Mutations in a minibinder designed against a bacterial ketosteroid isomerase-like protein

The starting design is a 63-residue minibinder that lays two helices against its target, a bacterial ketosteroid isomerase-like protein.

Target: MDDHITSIDEIMELERETCRRFQAGDVEFAMDQFVDNVVLLNPGSEILVGKEHERAALIEASKMKDLEMSWEPTEANVSASEDLAYVYGIIKIKTPDNVEMTEKYVTIWKKIDSKWKLALQIRNSNQ

Starting design: MSRDDDDDRRRRRRDRDEAARRLLRTLIDAIVDAAKKGDDSAESVASFFYSPLMLLLRRLLRR

Predicted complex (target, then binder):
């Protein structure tokens, strides 16, 4: 019963793979991780509900050659019941003239039908 | 120190400003294209790019 460690490793790898797939132009991998009614808390915005908001944004971001975007999860923590988890990490954004911006992020995951799904995402700009 | 150093700094500033304007245009075009889809897509795209939008705007407004 090492489900706790397995869940941490699974969620951390899902976030890393999502970044790799996004950088390769595969937006749909990320969409498969979200619940349909994901809650998005982005800077400067009202609360957005629905993964179509994130699909639209990731499509535009994947087409944008002049802006490099990546993220890396720092730590995941899973509830004792193995039905809720959170991750925090860093987003890096780089311009063509090599100016780097950093954001912090948090994702909240729920276990639904034996699969971890991303239910809420927070981005916190350093800008 | 020298005139060459001053000219190089002025040239680099022009190049950075031009690059910033081009990237800002690209981000605005993405937001406008999203708005044409008739949903809240423009807000989601604009907020997704909040950090670069704010940085670019601040750089251009400083001259």
């Amino acid at each position: 019963m090492d489900d706790h460690i397995t869940s941490i490793d699974e969620i951390m790898e899902l976030e890393r793979e999502t970044c790799r797939r996004f950088q390769a132009g595969d937006v749909e991998f990320a969409m498969d991780q979200f619940v349909d009614n994901v809650v998005l808390l982005n800077p400067g915005s009202e609360i957005l509900v629905g993964k179509e908001h994130e699909r639209a944004a990731l499509i535009e971001a994947s087409k944008m050659k002049d802006l490099e975007m990546s993220w890396e999860p720092t730590e995941a923590n899973v509830s004792a019941s193995e039905d809720l988890a959170y991750v925090y990490g860093i987003i890096k954004i780089k311009t063509p003239d090599n100016v780097e911006m950093t954001e912090k992020y948090v994702t909240i995951w729920k276990k639904i039908d034996s699969k971890w799904k991303l239910a809420l995402q927070i981005r916190n700009s350093n800008q | 120190m020298s005139r060459d150093d001053d000219d190089d700094r002025r040239r680099r500033r022009r190049d950075r400003d031009e690059a910033a304007r081009r990237l800002l245009r690209t981000l605005i075009d993405a937001i406008v294209d999203a708005a044409k889809k008739g949903d809240d897509s423009a807000e989601s795209v604009a907020s997704f790019f909040y950090s670069p939008l704010m940085l670019l705007l601040r750089r251009l407004l400083r001259r």

The binder's first helix lies along target Glu60, Met64 and Leu67. Its second makes most of the contacts, reaching the target's Asn42–Glu46 loop, the helix around His53 and the strands bearing Met101 and Arg123. Every structure, and every gain, loss or neutral effect reported here, is a computational estimate rather than a measurement. Each variant is built on the current lead and compared with it.

The first variant combines L23N and P52F. Binder Leu23 touches target Asp66, Leu67 and Thr95, and Pro52 touches Leu67 and Met101. The variant's predicted hold on the target is far looser, with no reliable placement. Lost nonpolar contact or crowding by the new ring could be responsible, and the two cannot be separated.

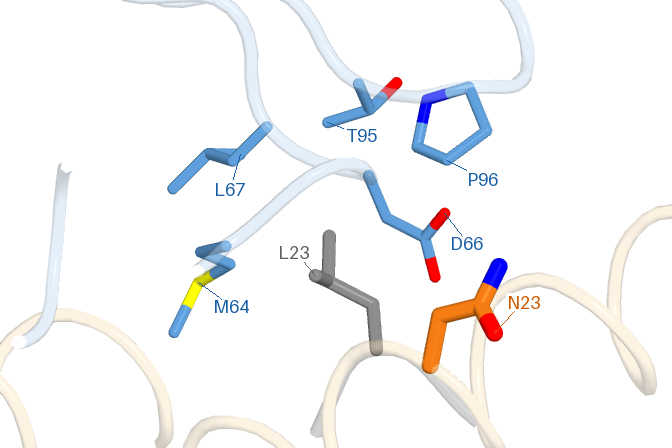
L23N overlaid on the earlier pose near target Met64, Asp66, Leu67 and Thr95, with the old side chain gray, the new one orange and target residues blue. Throughout, dashed lines are the polar contacts of just the one model drawn; the text counts only contacts that most of the models share.

F48L alters a binder ring that sits among target Glu54, Ala57, Leu58, Ala61, Met69 and Arg123, while its backbone hydrogen-bonds to Arg123. The predicted result is a large loss, and the binding arrangement becomes uncertain. Leucine is also hydrophobic, so the pocket probably needs the ring's size and flat shape.

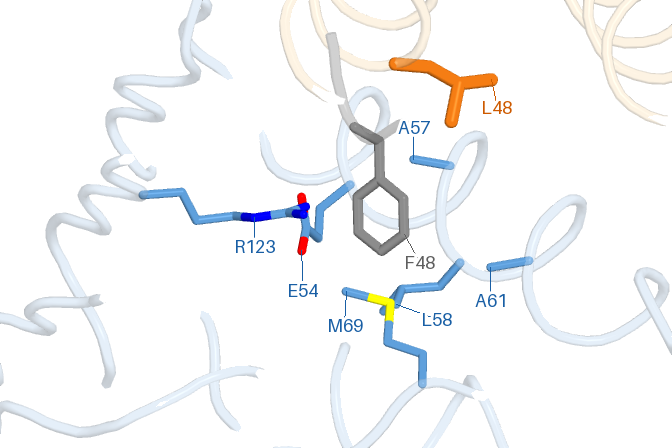
F48L overlaid on the earlier pose among target Ala57, Leu58, Met69 and Arg123.

R22L is paired with S47L. Binder Arg22 has no persistent partner, while Ser47 touches and hydrogen-bonds to target Asn42. The model suggests much lower affinity and yields no dependable complex. Leucine cannot make serine's side-chain hydrogen bond, a plausible cause, although R22L may contribute.

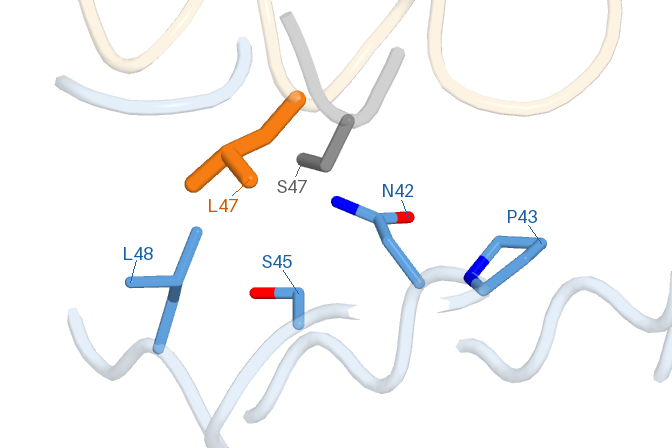
S47L beside target Asn42, Pro43, Ser45 and Leu48.

L27Q replaces a binder leucine resting against target Met64. Its modelled hold is far looser than the lead's, with no trustworthy placement. A polar amide likely makes a poor partner for methionine and may also disturb packing between the binder's helices.

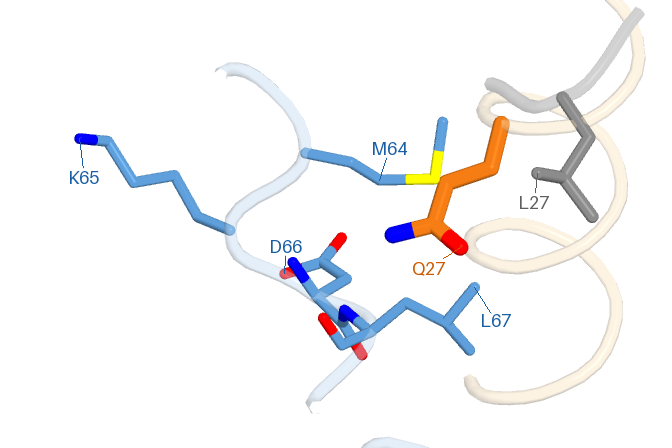
L27Q overlaid on the earlier pose near target Met64, Asp66 and Leu67.

S44A removes the hydroxyl from a binder serine that touches target His53 and hydrogen-bonds to its backbone. The binding prediction is a gain, and this variant becomes the current lead. Ala44 still touches His53, and binder Glu43 adds contact with target Ser45. The hydrogen bond appears dispensable, perhaps because alanine favors a helix and is easier to bury.

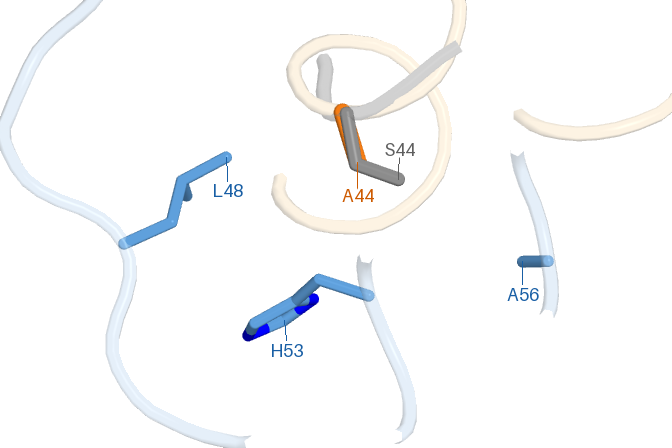
S44A beside target Leu48, His53 and Ala56.

The next variant carries A42G and L55F. Binder Ala42 makes no lasting target contact, and Leu55 lies against target Val99 and Met101. The model suggests higher affinity, so both mutations join the lead. Phe55 keeps the same partners, Gly42 has none, and the added Glu43 contact disappears. A broader ring may cover this hydrophobic patch better, but neither mutation is tested alone.

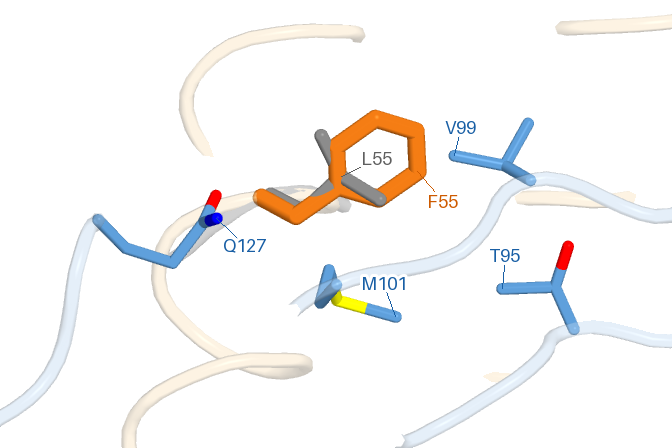
L55F beside target Thr95, Val99, Met101 and Gln127.

E43Y replaces a binder glutamate that hydrogen-bonds to target Ser45 and the backbone of Glu46. The predicted hold is about as firm as before, and the lead stands. Tyr43 keeps the backbone bond and lies against Ser45 and Leu48, while binder Ser47 loses close packing with target Asn42 and Phe49 loses it with target Glu60. These changes may cancel.

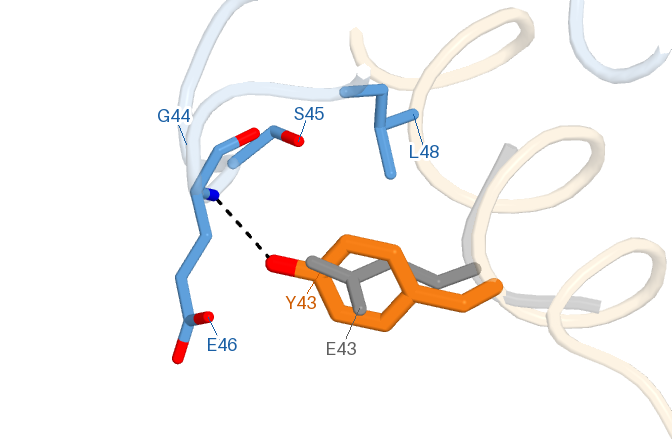
E43Y beside target Gly44, Ser45, Glu46 and Leu48.

E43Y is then combined with S41L, which replaces a binder serine that only grazes target His53 and Ala56. The computed outcome is a gain, and both mutations are carried forward. Leu41 covers target Glu52, His53 and Ala56, and binder Asp40 gains a hydrogen bond to His53. Tyr43 makes the same contacts with the same accompanying losses, and binder Phe48 also slips from target Ala61. Since E43Y alone is neutral, leucine's added nonpolar surface probably supplies the benefit, possibly with help from the tyrosine.

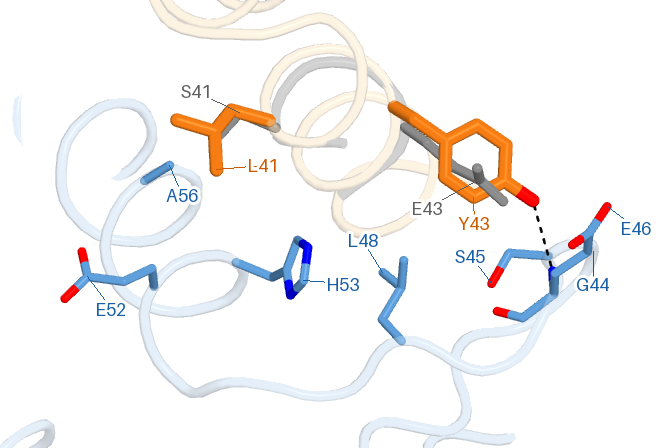
E43Y and S41L near target Ser45, Glu46, Leu48, Glu52, His53 and Ala56.

A19K and M54P change binder Ala19, which has no regular partner, and Met54, which brushes target Gln127. The model suggests far lower affinity and cannot place the binder reliably. Proline within the second helix could distort the main binding surface, though this pair alone cannot establish the cause.

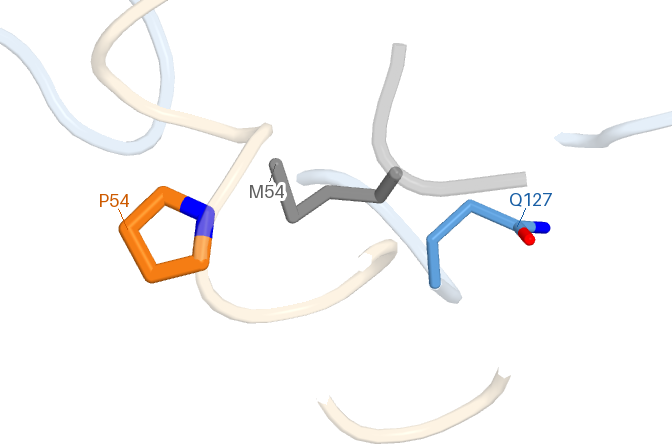
M54P overlaid on the earlier pose near target Gln127.

L41Q alters the binder leucine covering target Glu52, His53 and Ala56. The predicted hold is much looser. Gln41 retains only Ala56, and binder Asp40 loses its hydrogen bond to His53. Together with the earlier serine, this suggests that the position needs nonpolar bulk, and that length alone is insufficient.

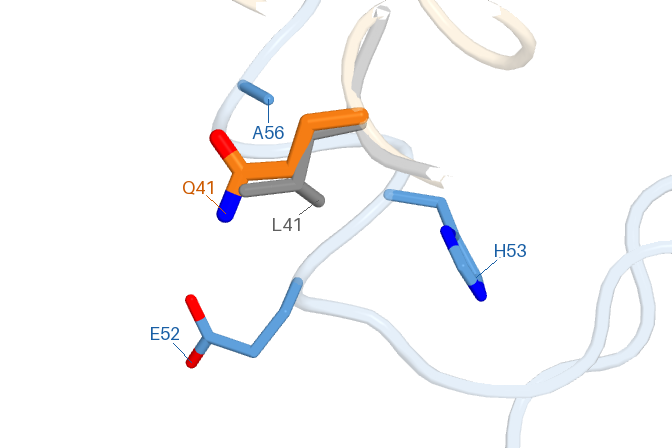
L41Q beside target Glu52, His53 and Ala56.

L61K changes a binder residue with no sustained target contact. The binding prediction is essentially no change, and the mutation is not kept. Lys61 also stays clear of the target, which likely explains why a charge is tolerated.

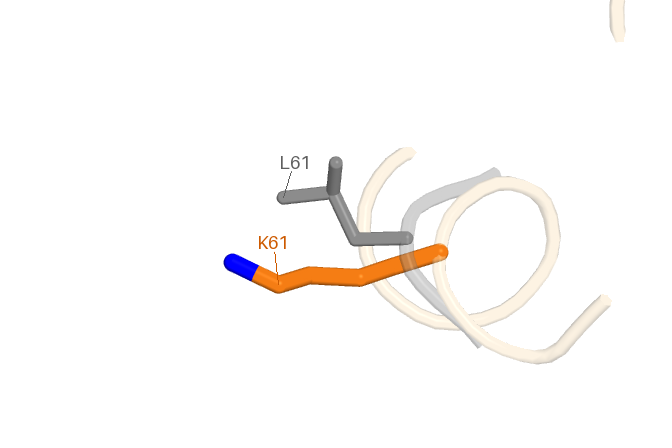
L61K, with no target residue close enough to be drawn.

F48H and F49Y change adjacent binder rings. Phe48 occupies the pocket around target Leu58, Met69 and Arg123, while Phe49 touches target Ala61, Met64 and Leu67. The model suggests a steep drop in affinity, with no dependable arrangement. Both mutations put polar groups into largely hydrophobic surroundings. The sensitivity seen with F48L makes the histidine a suspect, but the tyrosine's share is unknown.

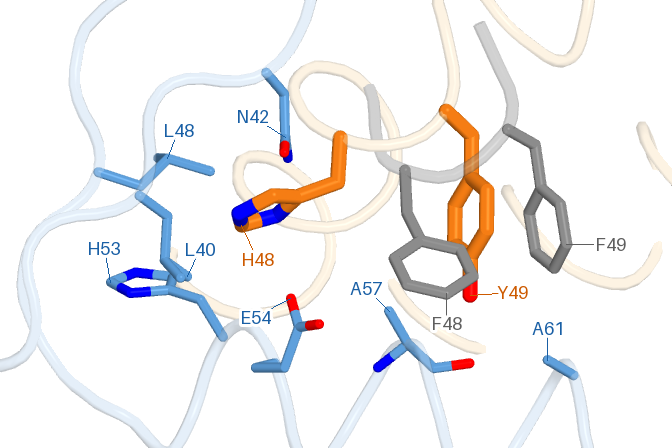
F48H and F49Y overlaid on the earlier pose near target Asn42, His53, Glu54, Ala57 and Ala61.

I31V accompanies P52L. Binder Ile31 has no steady partner on the target, and Pro52 in this lead touches target Leu67, Ile93 and Met101. The modelled hold is about the same, so neither mutation is kept. Leu52 preserves all three contacts, and Val31 makes none. Binder Ser47 gains a hydrogen bond to target Ser45, while binder Leu23 and Thr26 lose contact with target Asp66, and Phe49 with target Leu67. Proline thus seems replaceable by another modest aliphatic residue.

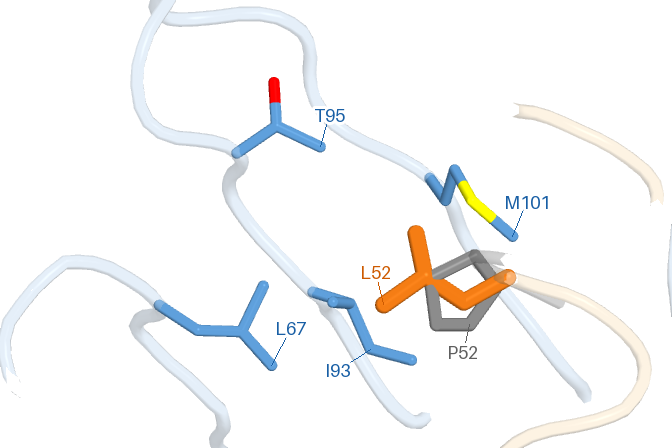
P52L beside target Leu67, Ile93, Thr95 and Met101.

V45N is paired with M54Q. Binder Val45 now sits against target Ala56, Ala57 and Glu60, and Met54 skims target Gln127. The prediction is a large loss, leaving the binder's position uncertain. An amide pressed against two alanines is a plausible cause. However, both variants that change Met54 fare badly, so a role for that methionine remains possible.

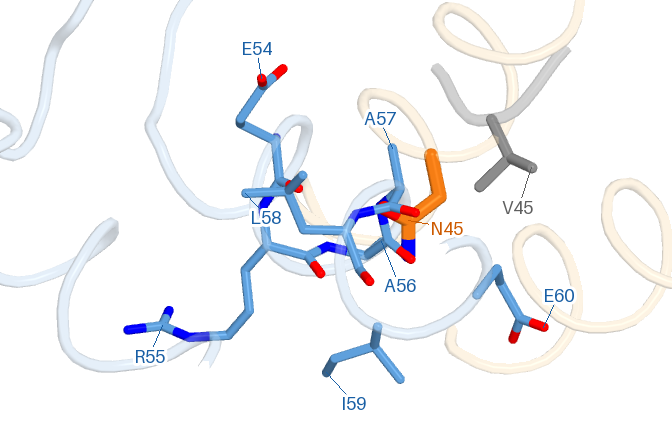
V45N overlaid on the earlier pose near target Ala56, Ala57 and Glu60.

R22Y and F55N alter binder Arg22, now just within reach of target Asp66, and Phe55, which in this lead covers target Thr95, Val99 and Met101. The model suggests much lower affinity. Tyr22 remains marginal, while Asn55 touches Met101 and Gln127 but leaves Thr95 and Val99. Binder Leu23 and Thr26 also lose Asp66. Uncovering the hydrophobic patch is the likelier cause, although Arg22 is replaced in two poor variants and may matter too.

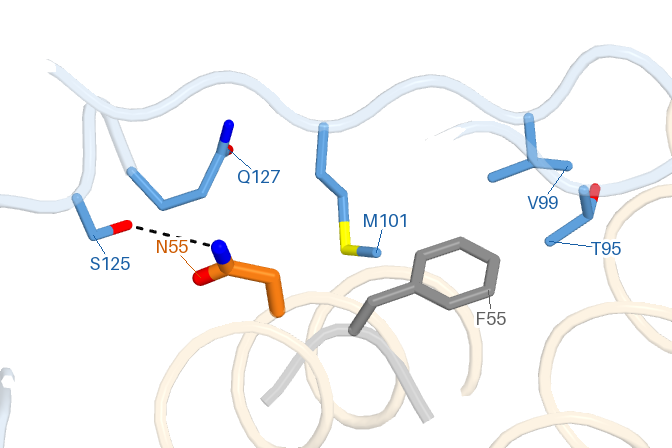
F55N beside target Thr95, Val99, Met101 and Gln127.

A19K, on its own, replaces a binder alanine that lacks a stable target partner. The predicted hold is neither firmer nor looser, and the lead is unchanged. Lys19 makes only glancing contact with target Asp97, apparently too little to help. This points to M54P as the source of the earlier pair's loss.

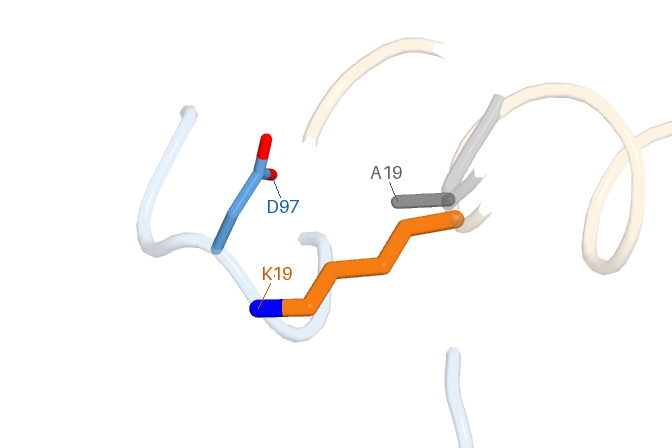
A19K near target Asp97.

A30G and D40G trim binder Ala30, which touches target Glu60, and Asp40, which touches and hydrogen-bonds to target His53. The computed outcome is little change, and neither is adopted. Both glycines only graze those partners, and binder Thr26 loses its hydrogen bond to target Asp66. Binder Tyr43 and Phe49 gain contact with target Glu46 and Glu60, respectively, which may compensate.

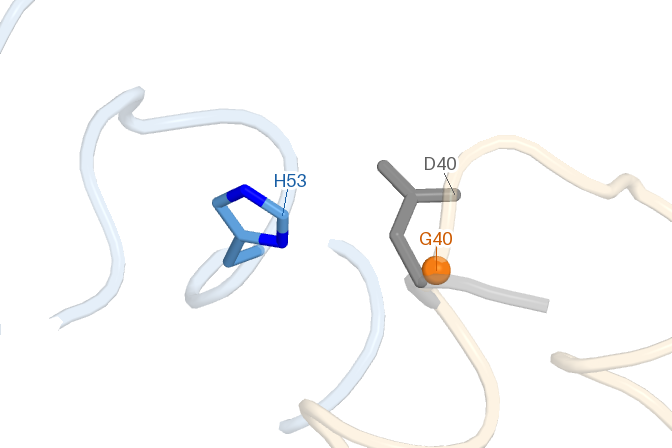
D40G near target His53.

The best design overall carries S41L, A42G, E43Y, S44A and L55F. It is predicted to bind far better than the starting design, and its interface is modelled with confidence.

Final design: MSRDDDDDRRRRRRDRDEAARRLLRTLIDAIVDAAKKGDDLGYAVASFFYSPLMFLLRRLLRR

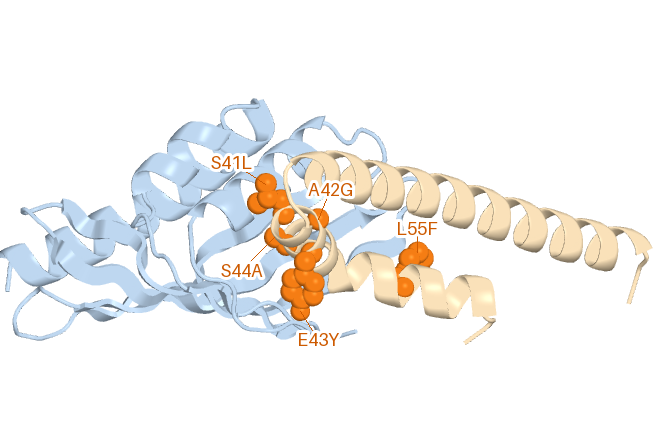
The final complex, with the target pale blue, the binder pale orange and side chains that differ from the start shown as orange spheres.

For this target, the predictions favor a hydrophobic face centered on the binder's second helix. Single mutations support phenylalanine at binder position 48 for the pocket around target Leu58 and Met69, leucine at 41 and a small alanine at 44 against target His53, and leucine at 27 against target Met64. Paired mutations suggest, less firmly, keeping binder Leu23, Val45 and Phe49 nonpolar, with proline or leucine at 52 and a large hydrophobic residue at 55 over target Val99 and Met101.

The favored design also retains polar links from binder Ser47 to target Asn42, Ser51 to target Glu103 and Ser125, and Arg59 to target Asp97, though none is tested in isolation. Binder Asp33 sits near the like charge of target Glu60, an untested liability. Binder positions 19 and 61 accept lysine, and 30 and 40 accept glycine. The predictions disfavor polar substitutions on the hydrophobic face, a smaller side chain at 48 and, most likely, proline at 54.